User: The target is beta-phosphoglucomutase from Bacilli: MTTLIKGFVFDLDGVITDTARFHYQAWKKVAHDELGIDINPAVNEKLKGVSRMDSLNVILKFGGKENAYTDTEKREFATEKNDLYKSLIKQMTPADILPGISNFLQAITKAGYPMSLASASRNAPFIIERLELGEYFAAIVDPATLSKGKPDPEIFEKAADLIHSPYADTVGLEDAVAGIEGIQRAGMFAVGVGKPEVLGKADILFPDTAHLDLAKIEAAFAEKRK

The starting nanobody, numbered sequentially along its chain, is: QVQLQESGGGLVQAGGSLRLSCAASGRFSSIGSMGWYRQAPGKERELVATIMALGVAIYADSVRGRFTIARDNAKNTVYLQMNSLNPEDTAVYYCNAYALPVGSYVMKEYWGQGTQVTVSS

Predicted starting complex, target first:
């Protein structure tokens, strides 16, 4: 029964590229230039997955300036960071594609599988164009159509719909627990990129993007369907 | 900002062939998938075929083996070669594409005005 995989849906961050570097660069510059605070990679680890305003408060606490600014001034700094982030992503090139991803997308295309992107980021289409990967994807989920966030399956279901892939015949790729859960709740096959103690619920796991292997995914998918 | 123009419809006898084309024009930075849907009287619009920029194609089961979709990226044009036509293929055929308009961060779905295909028995 015969045709196995009908399509692939991808998360953007942690799979195709890593925008955390650009967020760090933006915070580092704003913190230095506007706040007099020199953040480092250890501080940056505390910013990952944190809102823009909460990230600013972490930075201010680190620099001993937690009470130095009004709420209005804080919003202005957060806006400056966001504007800088948007300018930094304009400078993205194919060098920002995560290791092995170019070859992996080529393998999927050569095998005849359609692909779409399951990103809630309003910047996702722009980032994909900067990476010169636009030709691989049928479309990208429109964030305005989403009512719920991961771990809700909605984003993955909409991504599969863009490529007319039945959910049970769809492979989803993610690097986060909430994303893996969303893929599986959609009834899809979940490929995880990361540590087994974190993403062990995934149907197949790779330690990083450089190890992604289409033949192994196809084999694991076929075995699960039995 | 993006316009899709179909051509090539018409009347054909059962067993015959037609070739549809659709050209995208306007101000866009990229086009994702391009394809065809059809709507017969009293029926819902349904997928016929769609094709990615790099040539990966998806076909509805009802047309697989009879219809071939192809794309010329230099002309931003998609083609549907329809062979072995039967009366059940009679419908309005709509061009469809996803495109990123210039100055936009959101890919949008676009539709042509439709072209009638009529297959007589």
């Amino acid at each position: 029964m015969t045709t196995l995989i009908k399509g692939f849906v991808f998360d953007l961050d942690g799979v195709i590229t890593d925008t955390a570097r650009f967020h760090y660069q933006a915070w580092k510059k704003v913190a230095h230039d506007e706040l007099g605070i020199d953040i480092n990679p250890a501080v940056n680890e505390k910013l990952k997955g944190v809102s823009r305003m909460d990230s600013l408060n972490v930075i201010l606490k680190f620099g001993g300036k937690e009470n130095a600014y009004t709420d209005t001034e804080k919003r202005e700094f957060a806006t400056e960071k966001n504007d800088l982030y948007k300018s930094l992503i304009k400078q993205m090139t194919p060098a920002d594609i995560l290791p092995g991803i170019s070859n992996f997308l080529q393998a999927i295309t050569k095998a005849g599988y359609p692909m779409s992107l399951a990103s809630a980021s309003r910047n996702a289409p722009f980032i994909i164009e900067r990476l010169e990967l636009g030709e691989y994807f049928a479309a990208i989920v429109d964030p305005a159509t989403l009512s719920k966030g991961k771990p809700d399956p909605e984003i993955f279901e909409k991504a599969a719909d863009l490529i007319h892939s039945p959910y049970a015949d769809t492979v989803g790729l993610e690097d986060a627990v909430a994303g893996i859960e969303g893929i599986q709740r959609a009834g899809m096959f979940a490929v995880g990129v990361g540590k087994p103690e974190v993403l062990g619920k995934a149907d197949i796991l790779f330690p990083d993007t450089a190890h992604l292997d289409l033949a192994k995914i196809e084999a694991a998918f076929a075995e699960k369907r039995k | 900002q993006v316009q899709l123009q179909e051509s090539g419809g018409g009347l054909v006898q059962a067993g015959g062939s037609l070739r549809l084309s659709c050209a995208a024009s306007g101000r866009f930075s990229s086009i994702g998938s391009m394809g065809w849907y059809r709507q017969a009287p009293g029926k819902e619009r349904e997928l016929v075929a769609t094709i990615m920029a790099l040539g990966v194609a998806i076909y509805a089961d009802s047309v697989r083996g009879r219809f071939t979709i192809a794309r010329d990226n230099a002309k931003n044009t998609v083609y549907l070669q329809m062979n072995s036509l039967n009366p059940e293929d009679t419908a309005v055929y709509y061009c469809n594409a996803y495109a990123l308009p210039v100055g936009s961060y959101v890919m949008k779905e676009y539709w042509g005005q439709g072209t009638q295909v009529t297959v007589s028995s």

All structures and effects on binding here are computed by a model, not measured.

The first round mutates binder Ser33 to Ala in CDR1. The serine rests against target Ala138, and their backbones share a hydrogen bond. How is the favourability of binding affected?

Reply: It is predicted to fall sharply, and no reliable pose emerges. Alanine can make the same backbone bond, so the serine hydroxyl may matter, perhaps by shaping the loop.

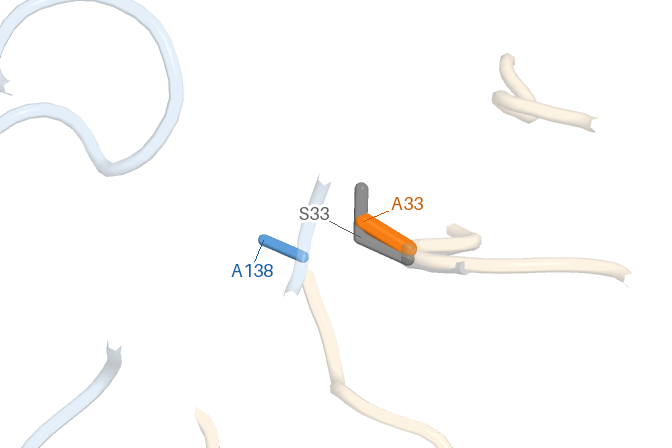
Ser33 to Ala near target Ala138, overlaid on the earlier pose, with the old side chain gray, the new one orange and target residues blue. In every panel, a dashed line is a polar contact in that particular model; some don't hold up in repeat predictions, and the text doesn't count them.

User: Binder Ser30, also in CDR1, has no lasting contact with the target. Will the target be bound less tightly after Ser30 to Ala?

Reply: Yes, much less tightly in the prediction, which cannot place the binder with confidence. The contacts do not explain this.

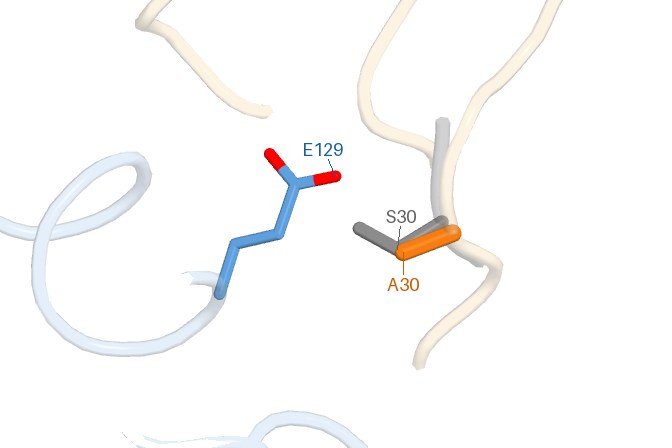
Ser30 to Ala near target Glu129.

User: In CDR2, binder Val56 nestles against target Thr109, Gly112, Tyr113 and Pro114. Is binding enhanced by Val56 to Leu?

Reply: No, predicted binding is greatly diminished, with no dependable pose. Leucine is also hydrophobic, but it reaches farther and may not fit this patch.

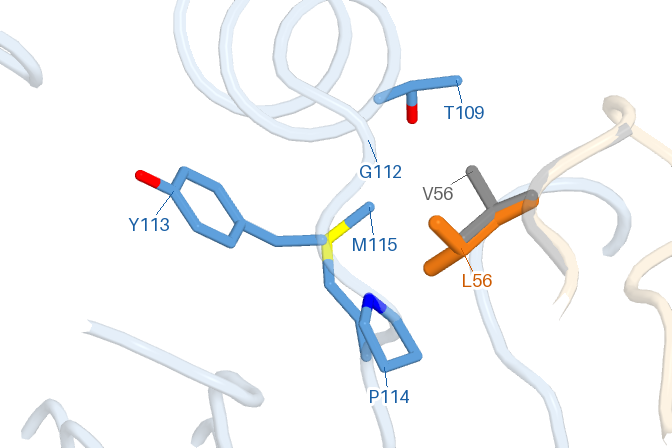
Val56 to Leu, overlaid on the earlier pose, with target Thr109 and Gly112 through Met115.

User: What does Val56 to Phe do to binding at that same patch?

Reply: It is predicted to weaken binding severely, again leaving the placement uncertain. Together with leucine, this suggests little room for anything bulkier than valine.

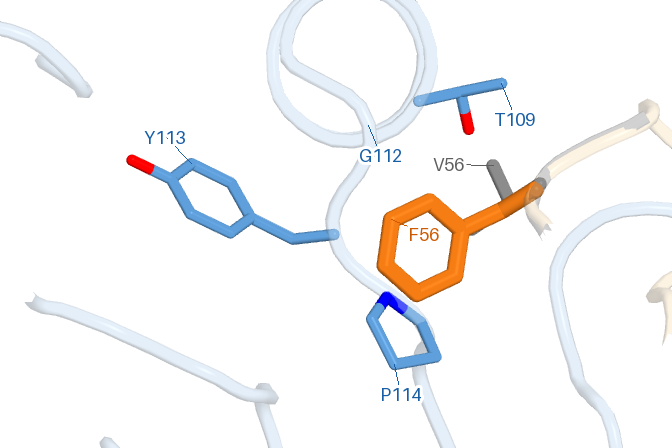
Val56 to Phe, overlaid on the earlier pose, with target Thr109, Gly112, Tyr113 and Pro114.

User: Binder Thr50 in CDR2 grazes target His164, and binder Leu100 in CDR3 lies against target Pro125. Characterise the outcome of Thr50 to Leu with Leu100 to Gln.

Reply: Predicted binding is about unchanged, and the template stays. Leu50 brushes target Leu162 and His164, while Gln100 skims target Pro125 and Glu129. Binder Ile58 loses its packing with target His164, as does binder Met107 with target Pro125. The positions may be tolerant, or the effects may cancel.

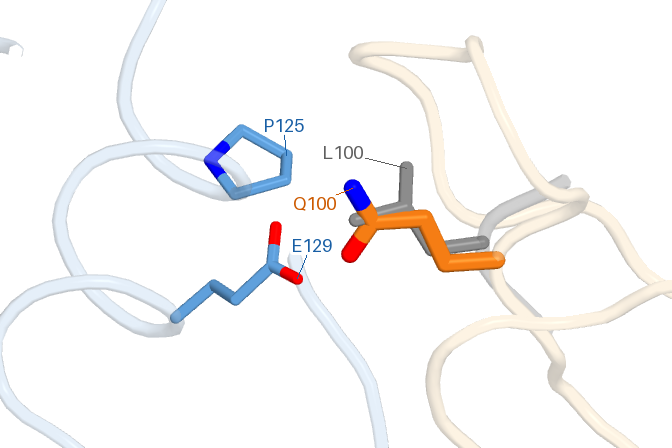
Leu100 to Gln with target Pro125 and Glu129.

User: In CDR2, binder Met52 meets target Ala138, and binder Ile58 meets target Pro114, Ile163 and His164. How does favourability respond to Met52 to Trp with Ile58 to Glu?

Reply: It drops steeply in the model, and no credible pose is found. Tryptophan could crowd the interface, and glutamate puts a charge against a largely nonpolar patch. Either or both could be responsible.

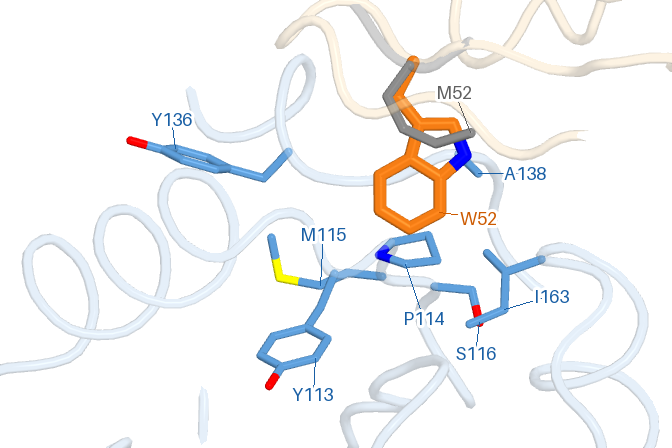
Met52 to Trp, overlaid on the earlier pose, with target residues including Pro114, Tyr136, Ala138 and Ile163.

User: Binder Ala53 in CDR2 touches target Glu135, and binder Val56 occupies the patch by target Tyr113. Will the target be held less tightly after Ala53 to Lys with Val56 to Ile?

Reply: Yes, less tightly by prediction. Lys53 touches target Glu135 without forming a salt bridge, and Ile56 keeps valine's partners. Binder Met107, however, loses its packing against target Pro125 and Ile140. The added bulk may disturb how the binder sits, though neither mutation can be singled out.

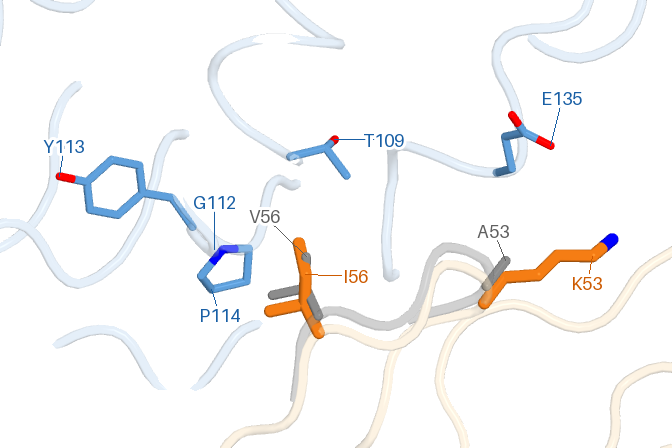
Val56 to Ile and Ala53 to Lys with target Thr109, Gly112, Tyr113, Pro114 and Glu135.

User: Is binding enhanced by binder Ser33 to Asn, where the serine pairs with the backbone of target Ala138?

Reply: No, it is predicted to be far weaker, with no trustworthy pose. Polarity alone seems insufficient, so the site may need serine's small size as well.

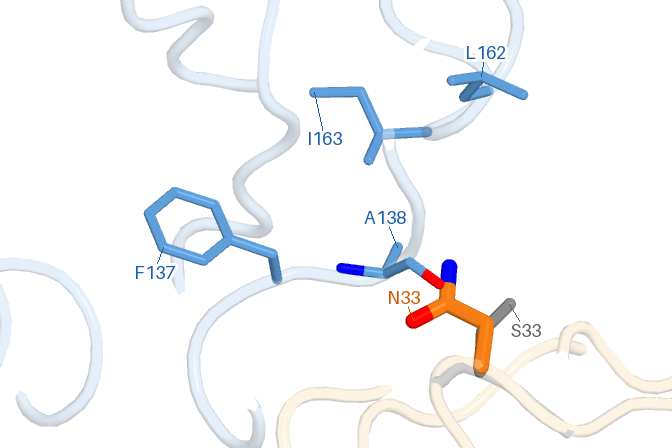
Ser33 to Asn, overlaid on the earlier pose, with target Phe137, Ala138, Leu162 and Ile163.

User: Binder Ser29 in CDR1 just reaches target Glu129, and binder Leu100 rests on target Pro125. What does Ser29 to Lys with Leu100 to Phe do?

Reply: It strengthens predicted binding, and this pair becomes the template. Phe100 spreads across target Pro125, Phe126 and Glu129, while Lys29 lightly touches the latter two. The ring probably covers more of this helix, and lysine may suit the nearby negative charge, but their contributions cannot be separated.

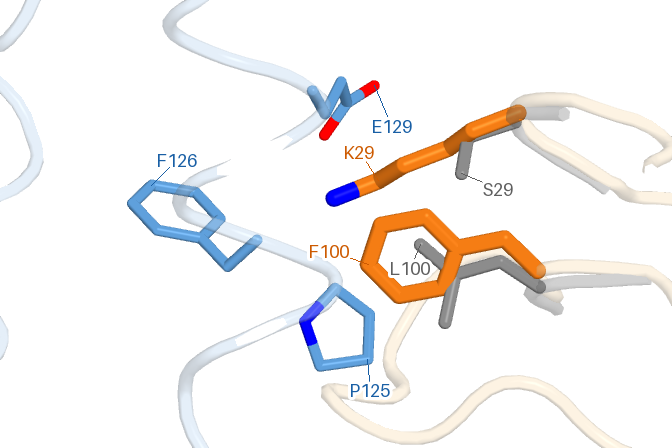
Leu100 to Phe and Ser29 to Lys with target Pro125, Phe126 and Glu129.

User: Binder Val106 in CDR3 sits against target Asp142. Characterise the outcome of Val106 to Glu.

Reply: Predicted binding improves, so Glu106 joins the template. It leaves target Asp142 and makes glancing contact with target Arg122 and Pro125. Binder Ser33 also gains another hydrogen bond to the backbone of target Ala138. Attraction to the arginine may help, although no salt bridge appears.

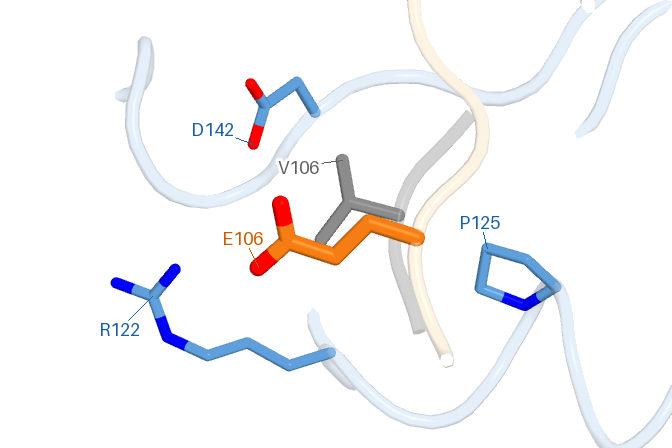
Val106 to Glu with target Arg122, Pro125 and Asp142.

User: With binder Glu106 grazing target Arg122 and Pro125, how is favourability affected by Glu106 to Thr?

Reply: The computed favourability goes down. Thr106 brushes target Pro125 and Asp142 but no longer reaches the arginine. Like valine, it is short and neutral, which suggests that glutamate's length or charge is useful.

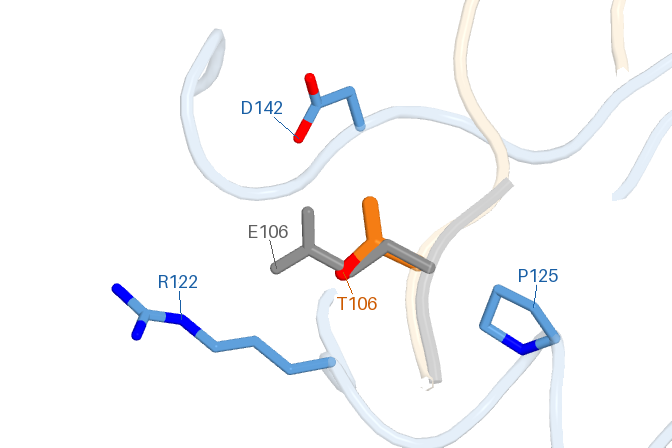
Glu106 to Thr with target Arg122, Pro125 and Asp142.

User: In CDR3, binder Tyr98 lies on target Ala139 and Leu162, and binder Tyr105 on target Lys86, Asn123 and Phe126. Will binding be looser after Tyr98 to Phe with Tyr105 to Asn?

Reply: Yes, it is expected to be far looser. The pose shifts, and binder Ser33 loses its extra hydrogen bond. Phe98 keeps its partners, but Asn105 only skims target Arg122, Asn123, Pro125 and Phe126. Losing the ring at 105 is a plausible cause, though the missing hydroxyl at 98 may also count.

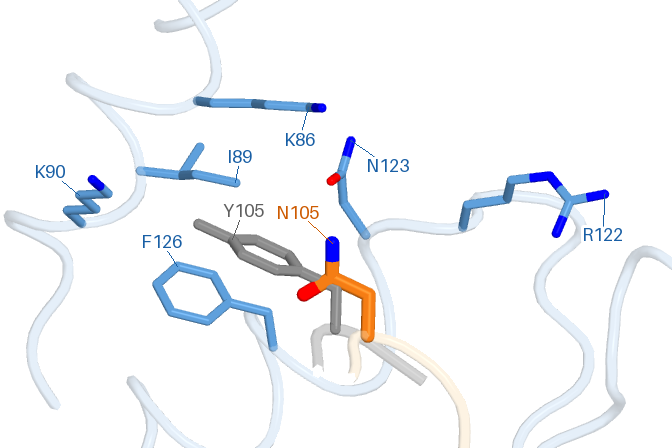
Tyr105 to Asn with target residues including Lys86, Arg122, Asn123 and Phe126.

User: Binder Ser33 hydrogen-bonds to target Ala138, and binder Tyr98 contacts target Ala139 and Leu162. Is binding enhanced by Ser33 to Asp with Tyr98 to Phe?

Reply: No, modelled binding is diminished, and the nanobody adopts a different pose. Asp33 hydrogen-bonds to target Tyr24 and forms a salt bridge with target Lys28, while Phe98 meets target Asn40 and Pro41. The original site may not accommodate aspartate, but this pairing cannot establish that.

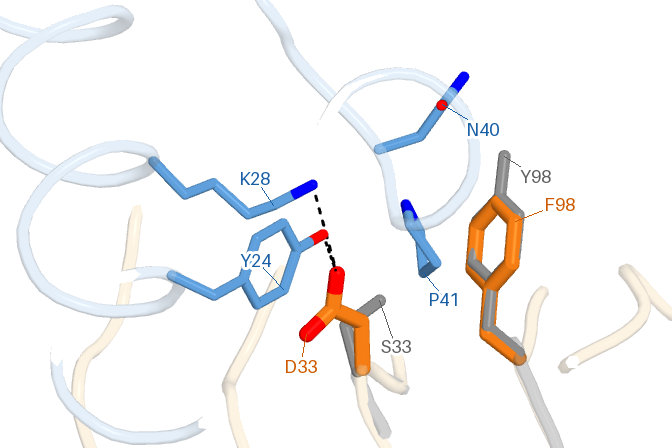
Ser33 to Asp and Tyr98 to Phe, the old binder overlaid on the new pose, with target Tyr24, Lys28, Asn40 and Pro41.

User: Binder Lys29 brushes target Glu129, and binder Ser33 is bonded to target Ala138. What does Lys29 to Ile with Ser33 to Leu do?

Reply: It greatly weakens predicted binding, and the model settles on no convincing pose. Leucine may be too bulky at 33, consistent with the earlier sensitivity there, but losing the lysine could contribute.

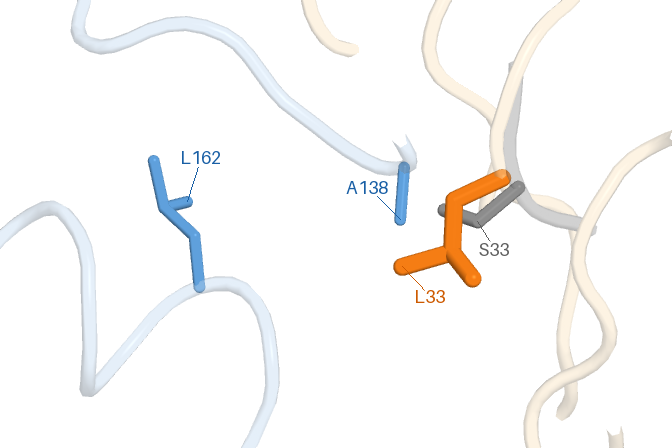
Ser33 to Leu with target Ala138 and Leu162.

User: Binder Ser30 still has no stable target partner. Characterise the outcome of Ser30 to Trp.

Reply: Predicted binding improves, and Trp30 enters the template. It packs against target Ile128, Glu129, Gly134 and Ile140 and hydrogen-bonds to the backbone of target Pro125. Binder Tyr105 gains a hydrogen bond to target Asn123, while binder Ser33 loses its extra one and binder Met52 loses contact with target Pro114. The indole probably fills space that serine and alanine cannot reach, though alanine's large penalty remains unexplained.

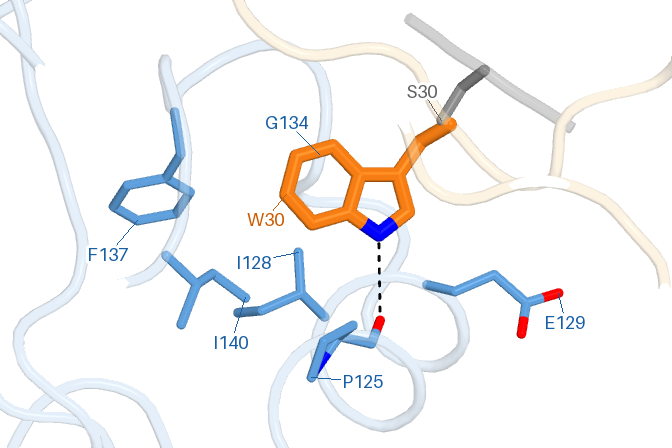
Ser30 to Trp with target Pro125, Ile128, Glu129, Gly134, Phe137 and Ile140.

User: Binder Phe100 now rests on target Pro125 and Phe126. How is favourability affected by Phe100 to Tyr?

Reply: It is essentially unaffected in the prediction, so the template keeps Phe100. Tyrosine retains both contacts and also reaches target Glu129, but its hydroxyl seems to add little.

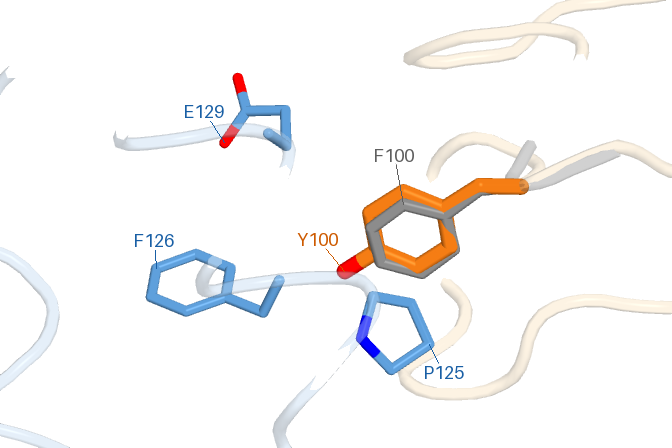
Phe100 to Tyr with target Pro125, Phe126 and Glu129.

User: Which design is best overall, and what does this target want from a binder?

Reply: The best carries Ser29 to Lys, Ser30 to Trp, Leu100 to Phe and Val106 to Glu. It has a confidently modelled interface and far better predicted binding than the start: QVQLQESGGGLVQAGGSLRLSCAASGRFKWIGSMGWYRQAPGKERELVATIMALGVAIYADSVRGRFTIARDNAKNTVYLQMNSLNPEDTAVYYCNAYAFPVGSYEMKEYWGQGTQVTVSS

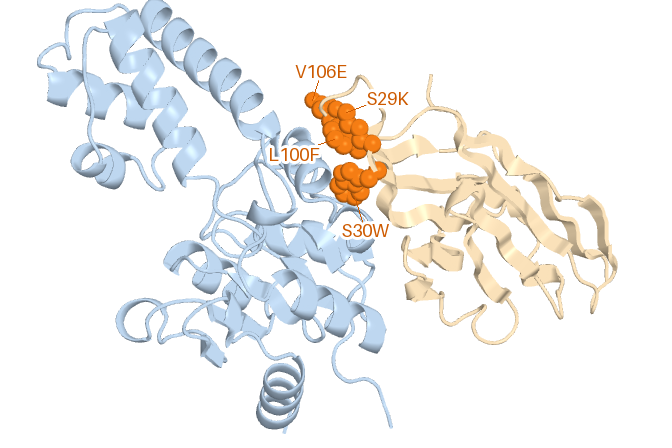
The final complex, with the target pale blue, the binder pale orange and the mutated side chains as orange spheres.

The predictions favor aromatic binder side chains around the target helix bearing Pro125 and Phe126: Trp30 for packing and a backbone hydrogen bond, Phe or Tyr at 100, and probably Tyr105. Binder Lys29 sits by target Glu129, though its benefit is never isolated. Glutamate is preferred over valine or threonine at 106, despite having no steady contact in the final model.

They also favor keeping the binder's small Ser33 against target Ala138 and its compact Val56 against target Gly112 through Pro114. Binder Met52, Ala53, Leu54, Ile58, Tyr98 and Met107 supply further packing, while framework Tyr37 and Leu47 meet target His164, the tyrosine with a hydrogen bond. The changes to avoid are replacing Ser33, enlarging Val56, putting alanine at 30, and combining Trp52 with Glu58 or Phe98 with Asn105.